User: The target is ferredoxin:thioredoxin reductase from Myxococcota.

Target sequence: MASEVAKAKVRKFVETYAAKGPYGLYPEAPVVESVIDGLAENLEAHGKLYCPCVPIEDALARGRELVCPCTPHHDDIARQGHCDCSLFAAKDFVVLRRPVVKDGGNGGP

Starting nanobody, numbered sequentially along the chain: QVQLQESGGGLVQPGGSLRLSCAASGSIEDFNLVGWYRQPPGKQREWVATIYSGGRTNYADSVKGRFAISRDNAKNTVYLQMNDLKPEDTAVYYCNALSLYSDSWGQGTQVTVSS

The predicted pose of the binder on its target:
Amino acid sequence: MASEVAKAKVRKFVETYAAKGPYGLYPEAPVVESVIDGLAENLEAHGKLYCPCVPIEDALARGRELVCPCTPHHDDIARQGHCDCSLFAAKDFVVLRRPVVKDGGNGGP
Amino acid sequence: QVQLQESGGGLVQPGGSLRLSCAASGSIEDFNLVGWYRQPPGKQREWVATIYSGGRTNYADSVKGRFAISRDNAKNTVYLQMNDLKPEDTAVYYCNALSLYSDSWGQGTQVTVSS
Repeated sequence: MASEVAKAKVRKFVETYAAKGPYGLYPEAPVVESVIDGLAENLEAHGKLYCPCVPIEDALARGRELVCPCTPHHDDIARQGHCDCSLFAAKDFVVLRRPVVKDGGNGGP
Repeated sequence: QVQLQESGGGLVQPGGSLRLSCAASGSIEDFNLVGWYRQPPGKQREWVATIYSGGRTNYADSVKGRFAISRDNAKNTVYLQMNDLKPEDTAVYYCNALSLYSDSWGQGTQVTVSS
């Protein structure tokens, strides 16, 4: 587990990065928190914000390409509305997900 | 940690141009983004433009087509080219650089657009 100091540093950076441009955070807080936790673990263990969504060996081998914010995140956000690890998203991005119902639902709002 | 110094502000007539510079005391390649902000008289600071480490840029709607942000990594400097200036562009302009380790602001440079 990462220290609270590392998590706080990563959270502040991620929130500030999103606020300083056209992006926001992915709109599901538990997903964002999970990615922040993984980034903080990699920061403490490996000294950089290696992407937690790939095996650490792959991130180390690719280096800067997979250091958050990773190289493709601008293009991923433009194409699908959010980056691949679901940390950053376009400000107007919404998860098209139905309210949680045991038997599921169909249709829009 | 990293120091930023803005320059290039001044007094200009409407329709004129200015080029602002933001010189960093270290490598600008170490920053995930560098942005320009402005604070008009009596108003809160507002975002103007951002350049990301990969070169992608974004602009506030009020300046699109008139302002261009760019950088020169060899000089550790980010520029804001301001064309077709209007009285509402009058403000103190600040640069900002963000990395994991710092959220650095310059001291600002005054831009005044007046007849």

Model: All the structures and changes in binding discussed here come from computation, not from measurement.

User: What does Y101E, in the binder's CDR3, do?

Model: It is predicted to improve binding. Tyr101 only grazes the target's Lys9, Leu43 and Gly47, whereas Glu101 forms a salt bridge with Lys9, and that charge pairing probably explains the gain. Contacts also change elsewhere: the binder's Asn32 and Tyr52 gain hydrogen bonds to the target's Cys68 backbone and Tyr17, respectively, while a few packing contacts are lost. The working design now carries Glu101.

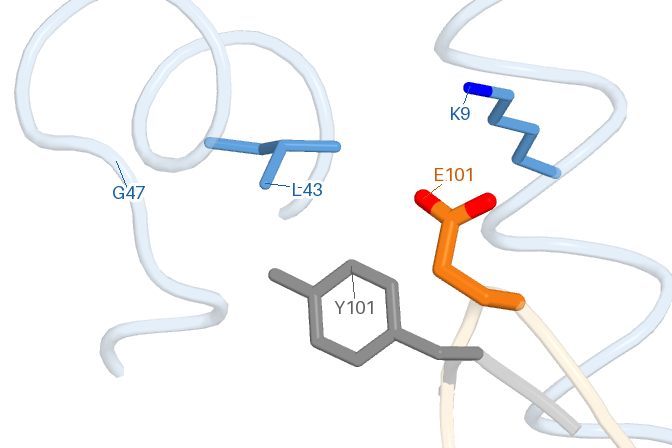
Y101E is shown near the target's Lys9, Leu43 and Gly47, with the old side chain gray, the new one orange and target residues blue. Each close-up shows one of several predicted models, with close polar atoms joined by dashes; only those that persist from model to model count as bonds in the text.

User: And N96T, at the base of CDR3?

Model: Computed binding goes up, so the edit is kept. Asn96 hydrogen bonds to the target's Lys20. Threonine preserves that bond and also packs against the lysine, which may be what helps. The binder's framework Tyr37 gains a hydrogen bond to the backbone of target Ala19 as well, although the new bonds from Asn32 and Tyr52 disappear.

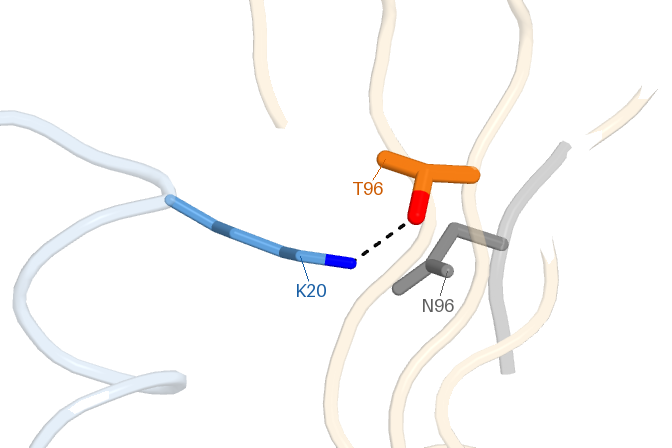
N96T is shown with the target's Lys20.

User: How does T50I fare in CDR2?

Model: It underperforms the working design in silico and is dropped. Thr50 hydrogen bonds to the backbone of the target's Lys20, while isoleucine, lacking a hydroxyl, just rests against Gly21. The binder's Tyr37 picks up a bond to that backbone, but apparently this does not compensate.

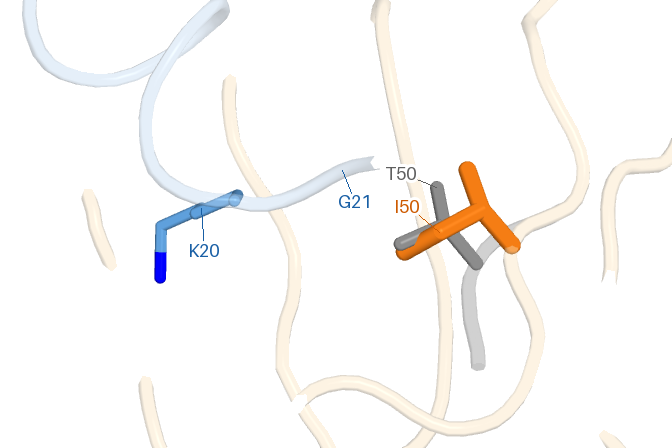
T50I is shown beside the target's Lys20 and Gly21.

User: What about D103R in CDR3?

Model: This is predicted to impair binding severely. Asp103 forms a salt bridge with the target's Lys20, and with arginine there the binder cannot be placed reliably. The likely cause is that an attractive pair becomes two neighboring positive charges. Asp103 stays.

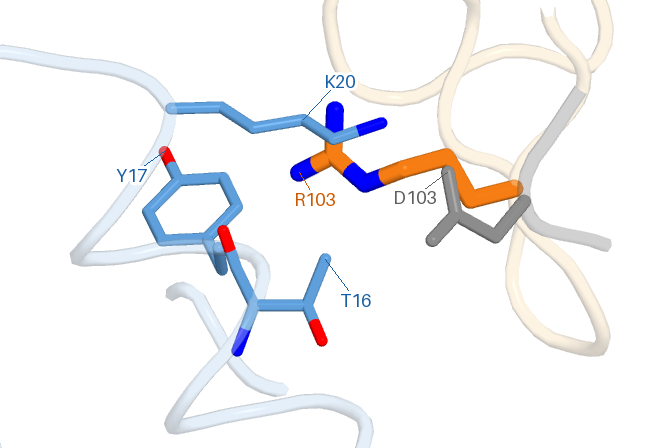
D103R is overlaid on the earlier pose, near the target's Thr16, Tyr17 and Lys20.

User: What happens with R56L in CDR2?

Model: Computed binding is essentially unchanged. Arg56 lies against the target's His74 and forms a salt bridge with Asp75. Leucine retains only the His74 contact, which suggests that this bridge adds little, as is common for charge pairs exposed to water. The working design keeps arginine.

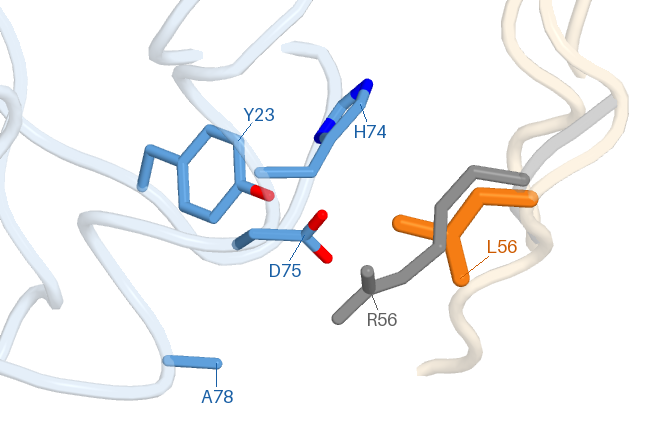
R56L is shown with the target's Tyr23, His74, Asp75 and Ala78.

User: And L98F in CDR3?

Model: Computed binding goes down, and the edit is not kept. Leu98 sits against Phe13, Thr16 and Tyr17 on a target helix. Phenylalanine touches all three and reaches Lys20, but the binder's Thr96 stops packing against Lys20 and its Leu100 loses touch with Leu43. The larger ring may fit this surface less well and disturb its neighbors.

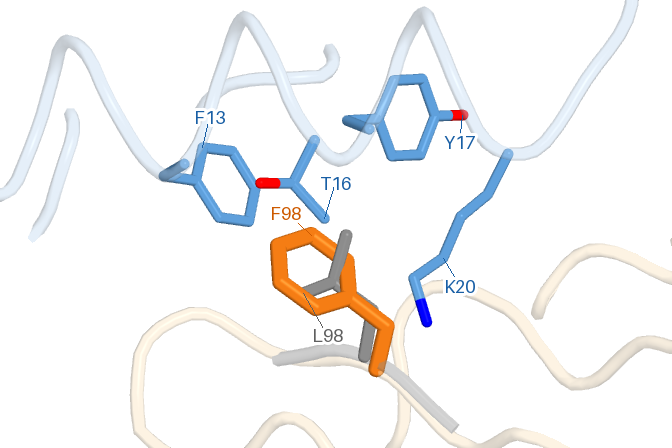
L98F is shown against the target's Phe13, Thr16, Tyr17 and Lys20.

User: What if L33F in CDR1 is combined with Y52R and N58K in CDR2?

Model: The combination underperforms by a wide margin in silico and is discarded. In the working design, Leu33 contacts the target's Tyr17 and Lys20, Tyr52 contacts Tyr17 and His74, and Asn58 contacts Pro22. The variant has no dependable binding arrangement. Extra bulk or two added positive charges could be responsible, but the three edits cannot be judged separately.

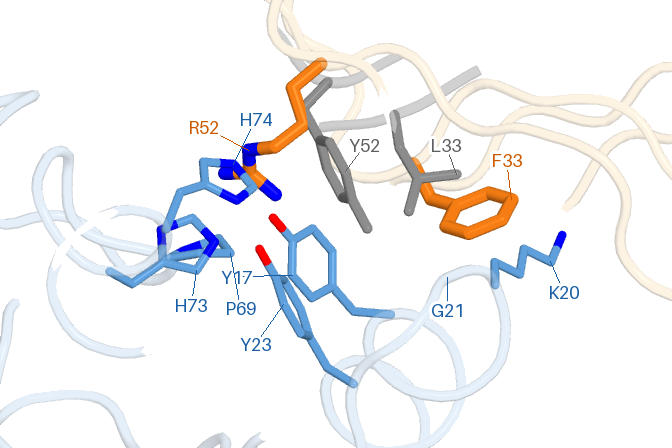
Y52R and L33F are overlaid on the earlier pose, near the target's Tyr17, Lys20, Pro69 and His74.

User: How does N58I do on its own?

Model: It is predicted to impair binding, so Asn58 remains. Both side chains lie against Pro22 in a target loop, and nothing else changes in the contacts, so they do not explain the loss.

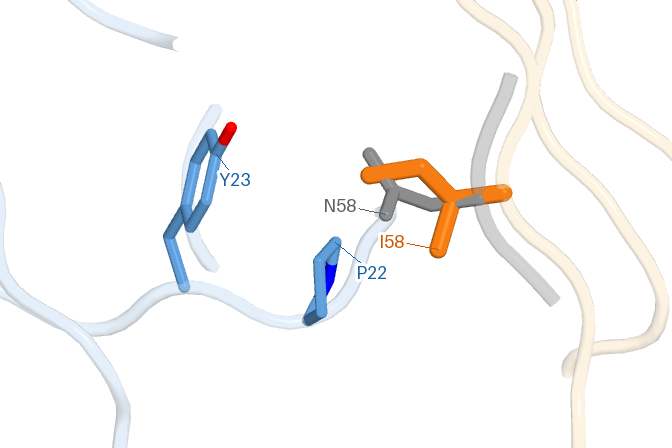
N58I is shown beside the target's Pro22 and Tyr23.

User: What does L98I do?

Model: Computed binding drops sharply. Isoleucine still touches the target's Phe13, Thr16 and Tyr17 and adds Lys20, so missing contacts are not the explanation. It is as large and as hydrophobic as leucine but branches closer to the backbone. Together with the phenylalanine result, this suggests that the site depends on leucine's particular shape. Leu98 stays.

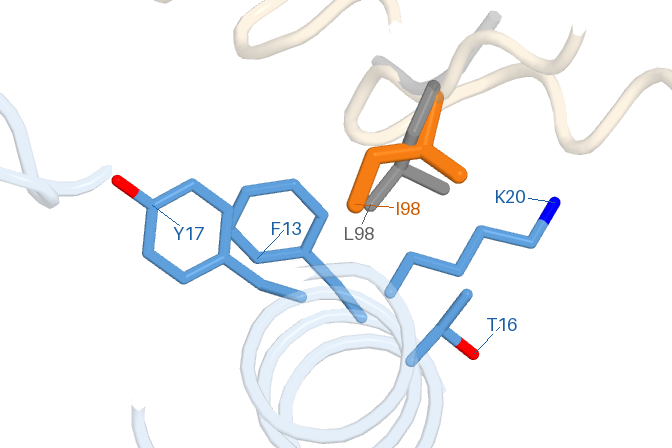
L98I is shown against the target's Phe13, Thr16, Tyr17 and Lys20.

User: And L100D, further along CDR3?

Model: A large loss of binding is predicted, and the edit is rejected. Leu100 nestles among the target's Phe13, Leu43, Leu49 and Lys9, a mostly hydrophobic patch. With aspartate, no trustworthy model of the complex emerges. Burying a carboxylate there would probably cost more than the nearby lysine could repay.

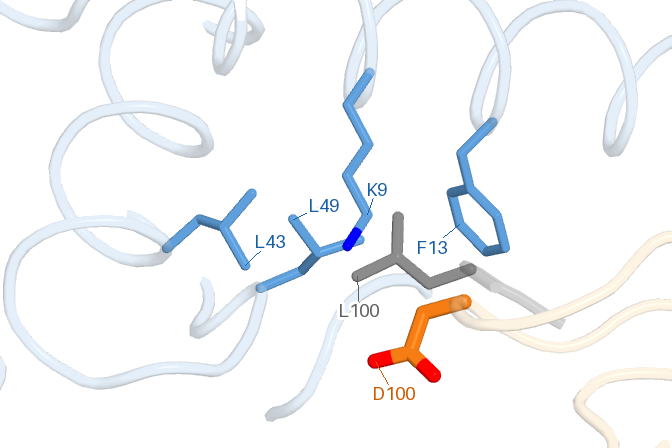
L100D is shown among the target's Lys9, Phe13, Leu43 and Leu49.

User: What about Y52W, S99F and E101Y together?

Model: Computed binding goes down steeply, and none of them is carried forward. Beforehand, Tyr52 lies against the target's Tyr17 and His74, Ser99 in CDR3 only brushes Phe13, and Glu101 pairs with Lys9. Afterward, the binder's placement is too uncertain to assign contacts. Giving up the salt bridge plausibly contributes, and the two bulkier side chains may crowd the interface, but each edit's share is unknown.

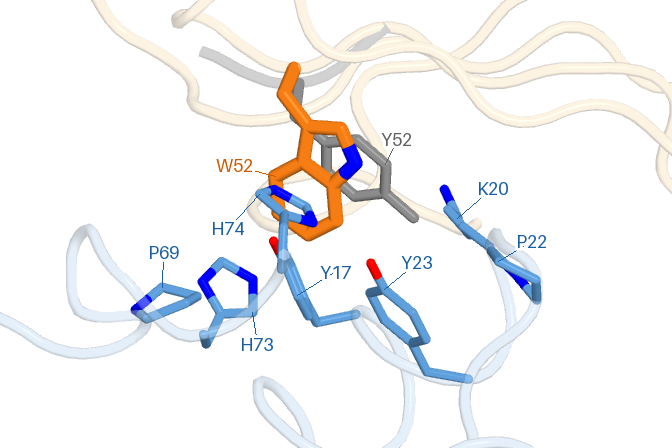
Y52W is overlaid on the earlier pose, near the target's Tyr17, Pro69, His73 and His74.

User: How does the step with R56D, T96N and L100I turn out?

Model: It outperforms the working design in silico and takes its place. Asp56 gives up arginine's salt bridge to the target's Asp75, and instead hydrogen bonds to and packs against Thr71 and His74. Ile100 keeps all of leucine's partners and adds Val10. Position 96 returns to asparagine, still hydrogen bonded to Lys20 but no longer packed against it.

The binder also shifts on the target. In CDR1, Glu29 gains a salt bridge to Arg64, Asn32 bonds to the Cys68 backbone again, and Leu33 meets Pro69, while some contacts with the target's Tyr17, Ala19 and Lys20 are lost. The gain belongs to the three edits as a set.

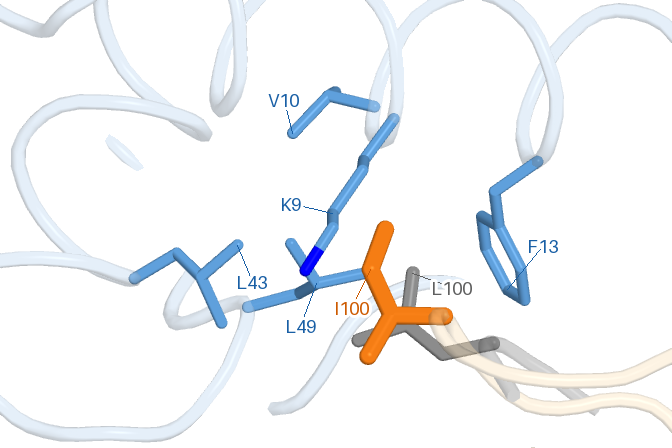
L100I is shown among the target's Lys9, Val10, Phe13, Leu43 and Leu49.

User: From there, what does D56H do?

Model: It is predicted to impair binding. Histidine touches the target's Cys70 and Thr71 and hydrogen bonds to the Thr71 backbone, but loses aspartate's hold on His74. Bonding to just one of the two partners appears to be less favorable, and Asp56 is retained.

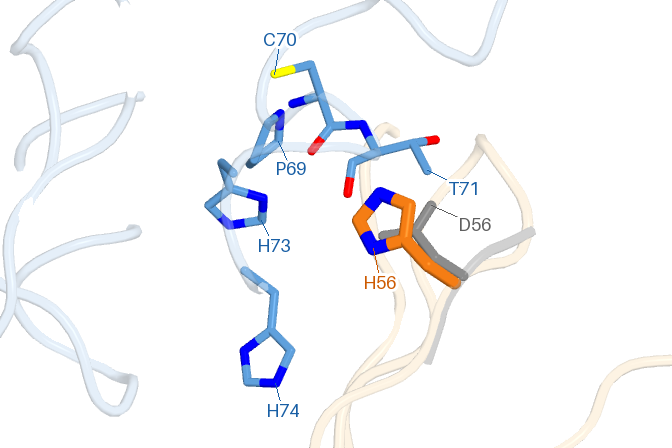
D56H is shown near the target's Cys70, Thr71 and His74.

User: And D56Q?

Model: Computed binding falls, so the working design stands. Glutamine packs against the target's Thr71 and His74 but hydrogen bonds to neither, and a new bond from the binder's Asn58 to His74 does not seem to make up for that. Aspartate's shorter, charged side chain probably suits these two polar partners better.

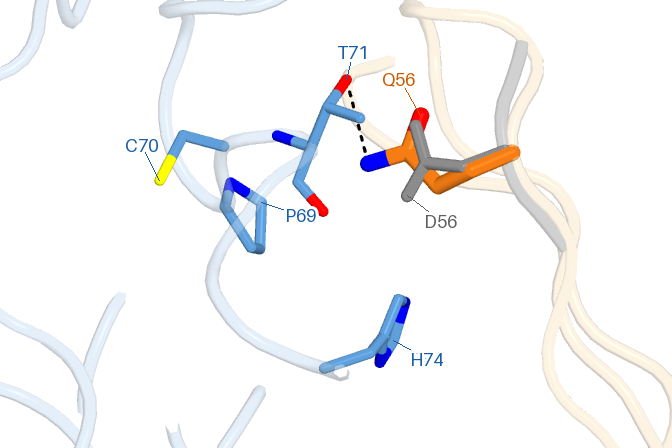
D56Q is shown near the target's Pro69, Cys70, Thr71 and His74.

User: What about E29Y in CDR1?

Model: The two designs perform about equally in silico. Glu29 forms a salt bridge with the target's Arg64, whereas Tyr29 packs against that arginine and makes a backbone hydrogen bond to it. One kind of contact seems able to stand in for the other. With no clear gain, Glu29 stays.

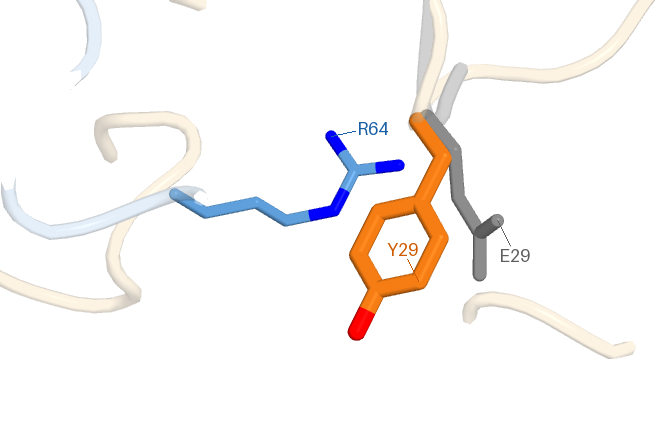
E29Y is shown with the target's Arg64.

User: What happens with D56Y, N58D and E101Y together?

Model: They are predicted to impair binding and are not adopted. Tyr56 rests against the target's Thr71 and His74 without aspartate's hydrogen bonds. Asn58 hydrogen bonds to Tyr23 and packs against His74 in the working design, but Asp58 makes only glancing contact. Tyr101 loses the salt bridge to Lys9. Each edit removes a polar interaction, so all three may contribute.

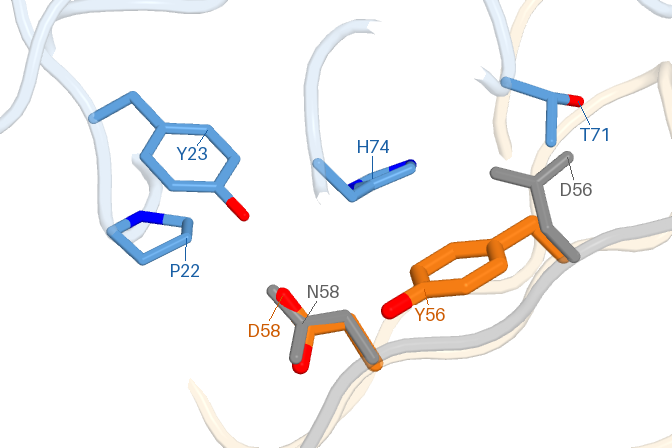
D56Y and N58D are shown near the target's Pro22, Tyr23, Thr71 and His74.

User: Which design is best overall?

Model: It is the working design from the step combining R56D, T96N and L100I. Its net changes from the start are R56D, L100I and Y101E. It far outperforms the starting nanobody in silico, and its interface is modelled with confidence.

Final sequence: QVQLQESGGGLVQPGGSLRLSCAASGSIEDFNLVGWYRQPPGKQREWVATIYSGGDTNYADSVKGRFAISRDNAKNTVYLQMNDLKPEDTAVYYCNALSIESDSWGQGTQVTVSS

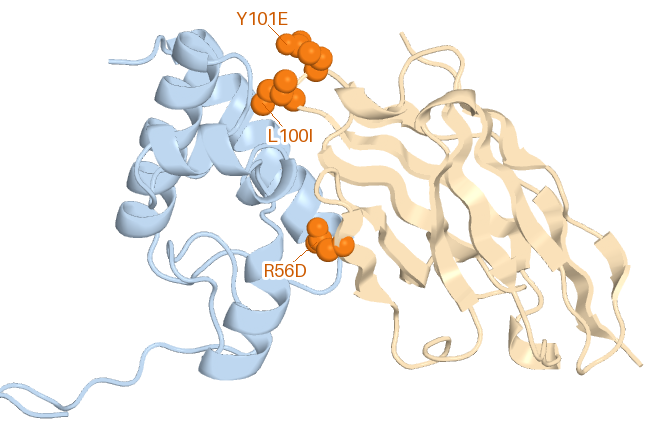
The final complex is shown with the target pale blue, the binder pale orange and the side chains that differ from the start as orange spheres.

User: What does this target want from a binder?

Model: The predictions favor hydrophobic CDR3 side chains flanked by acidic ones. Binder position 98 prefers leucine against the target's Phe13, Thr16 and Tyr17. Position 100 suits isoleucine or leucine in the patch around Phe13, Leu43 and Leu49. On either side, Glu101 pairs with the target's Lys9 and Asp103 with Lys20, which also hydrogen bonds to the binder's Asn96.

In CDR2, the predictions favor aspartate at 56, bonding to the target's Thr71 and His74, along with threonine at 50 and asparagine at 58. The binder's Leu33 and Tyr52 both cover the target's Tyr17 and Pro69, though neither is tested alone. Position 29 accepts glutamate or tyrosine against Arg64.

The changes to avoid, by these predictions, are arginine at 103, aspartate at 100, phenylalanine or isoleucine at 98, isoleucine at 50 or 58, and replacements for Asp56 that give up its paired hydrogen bonds.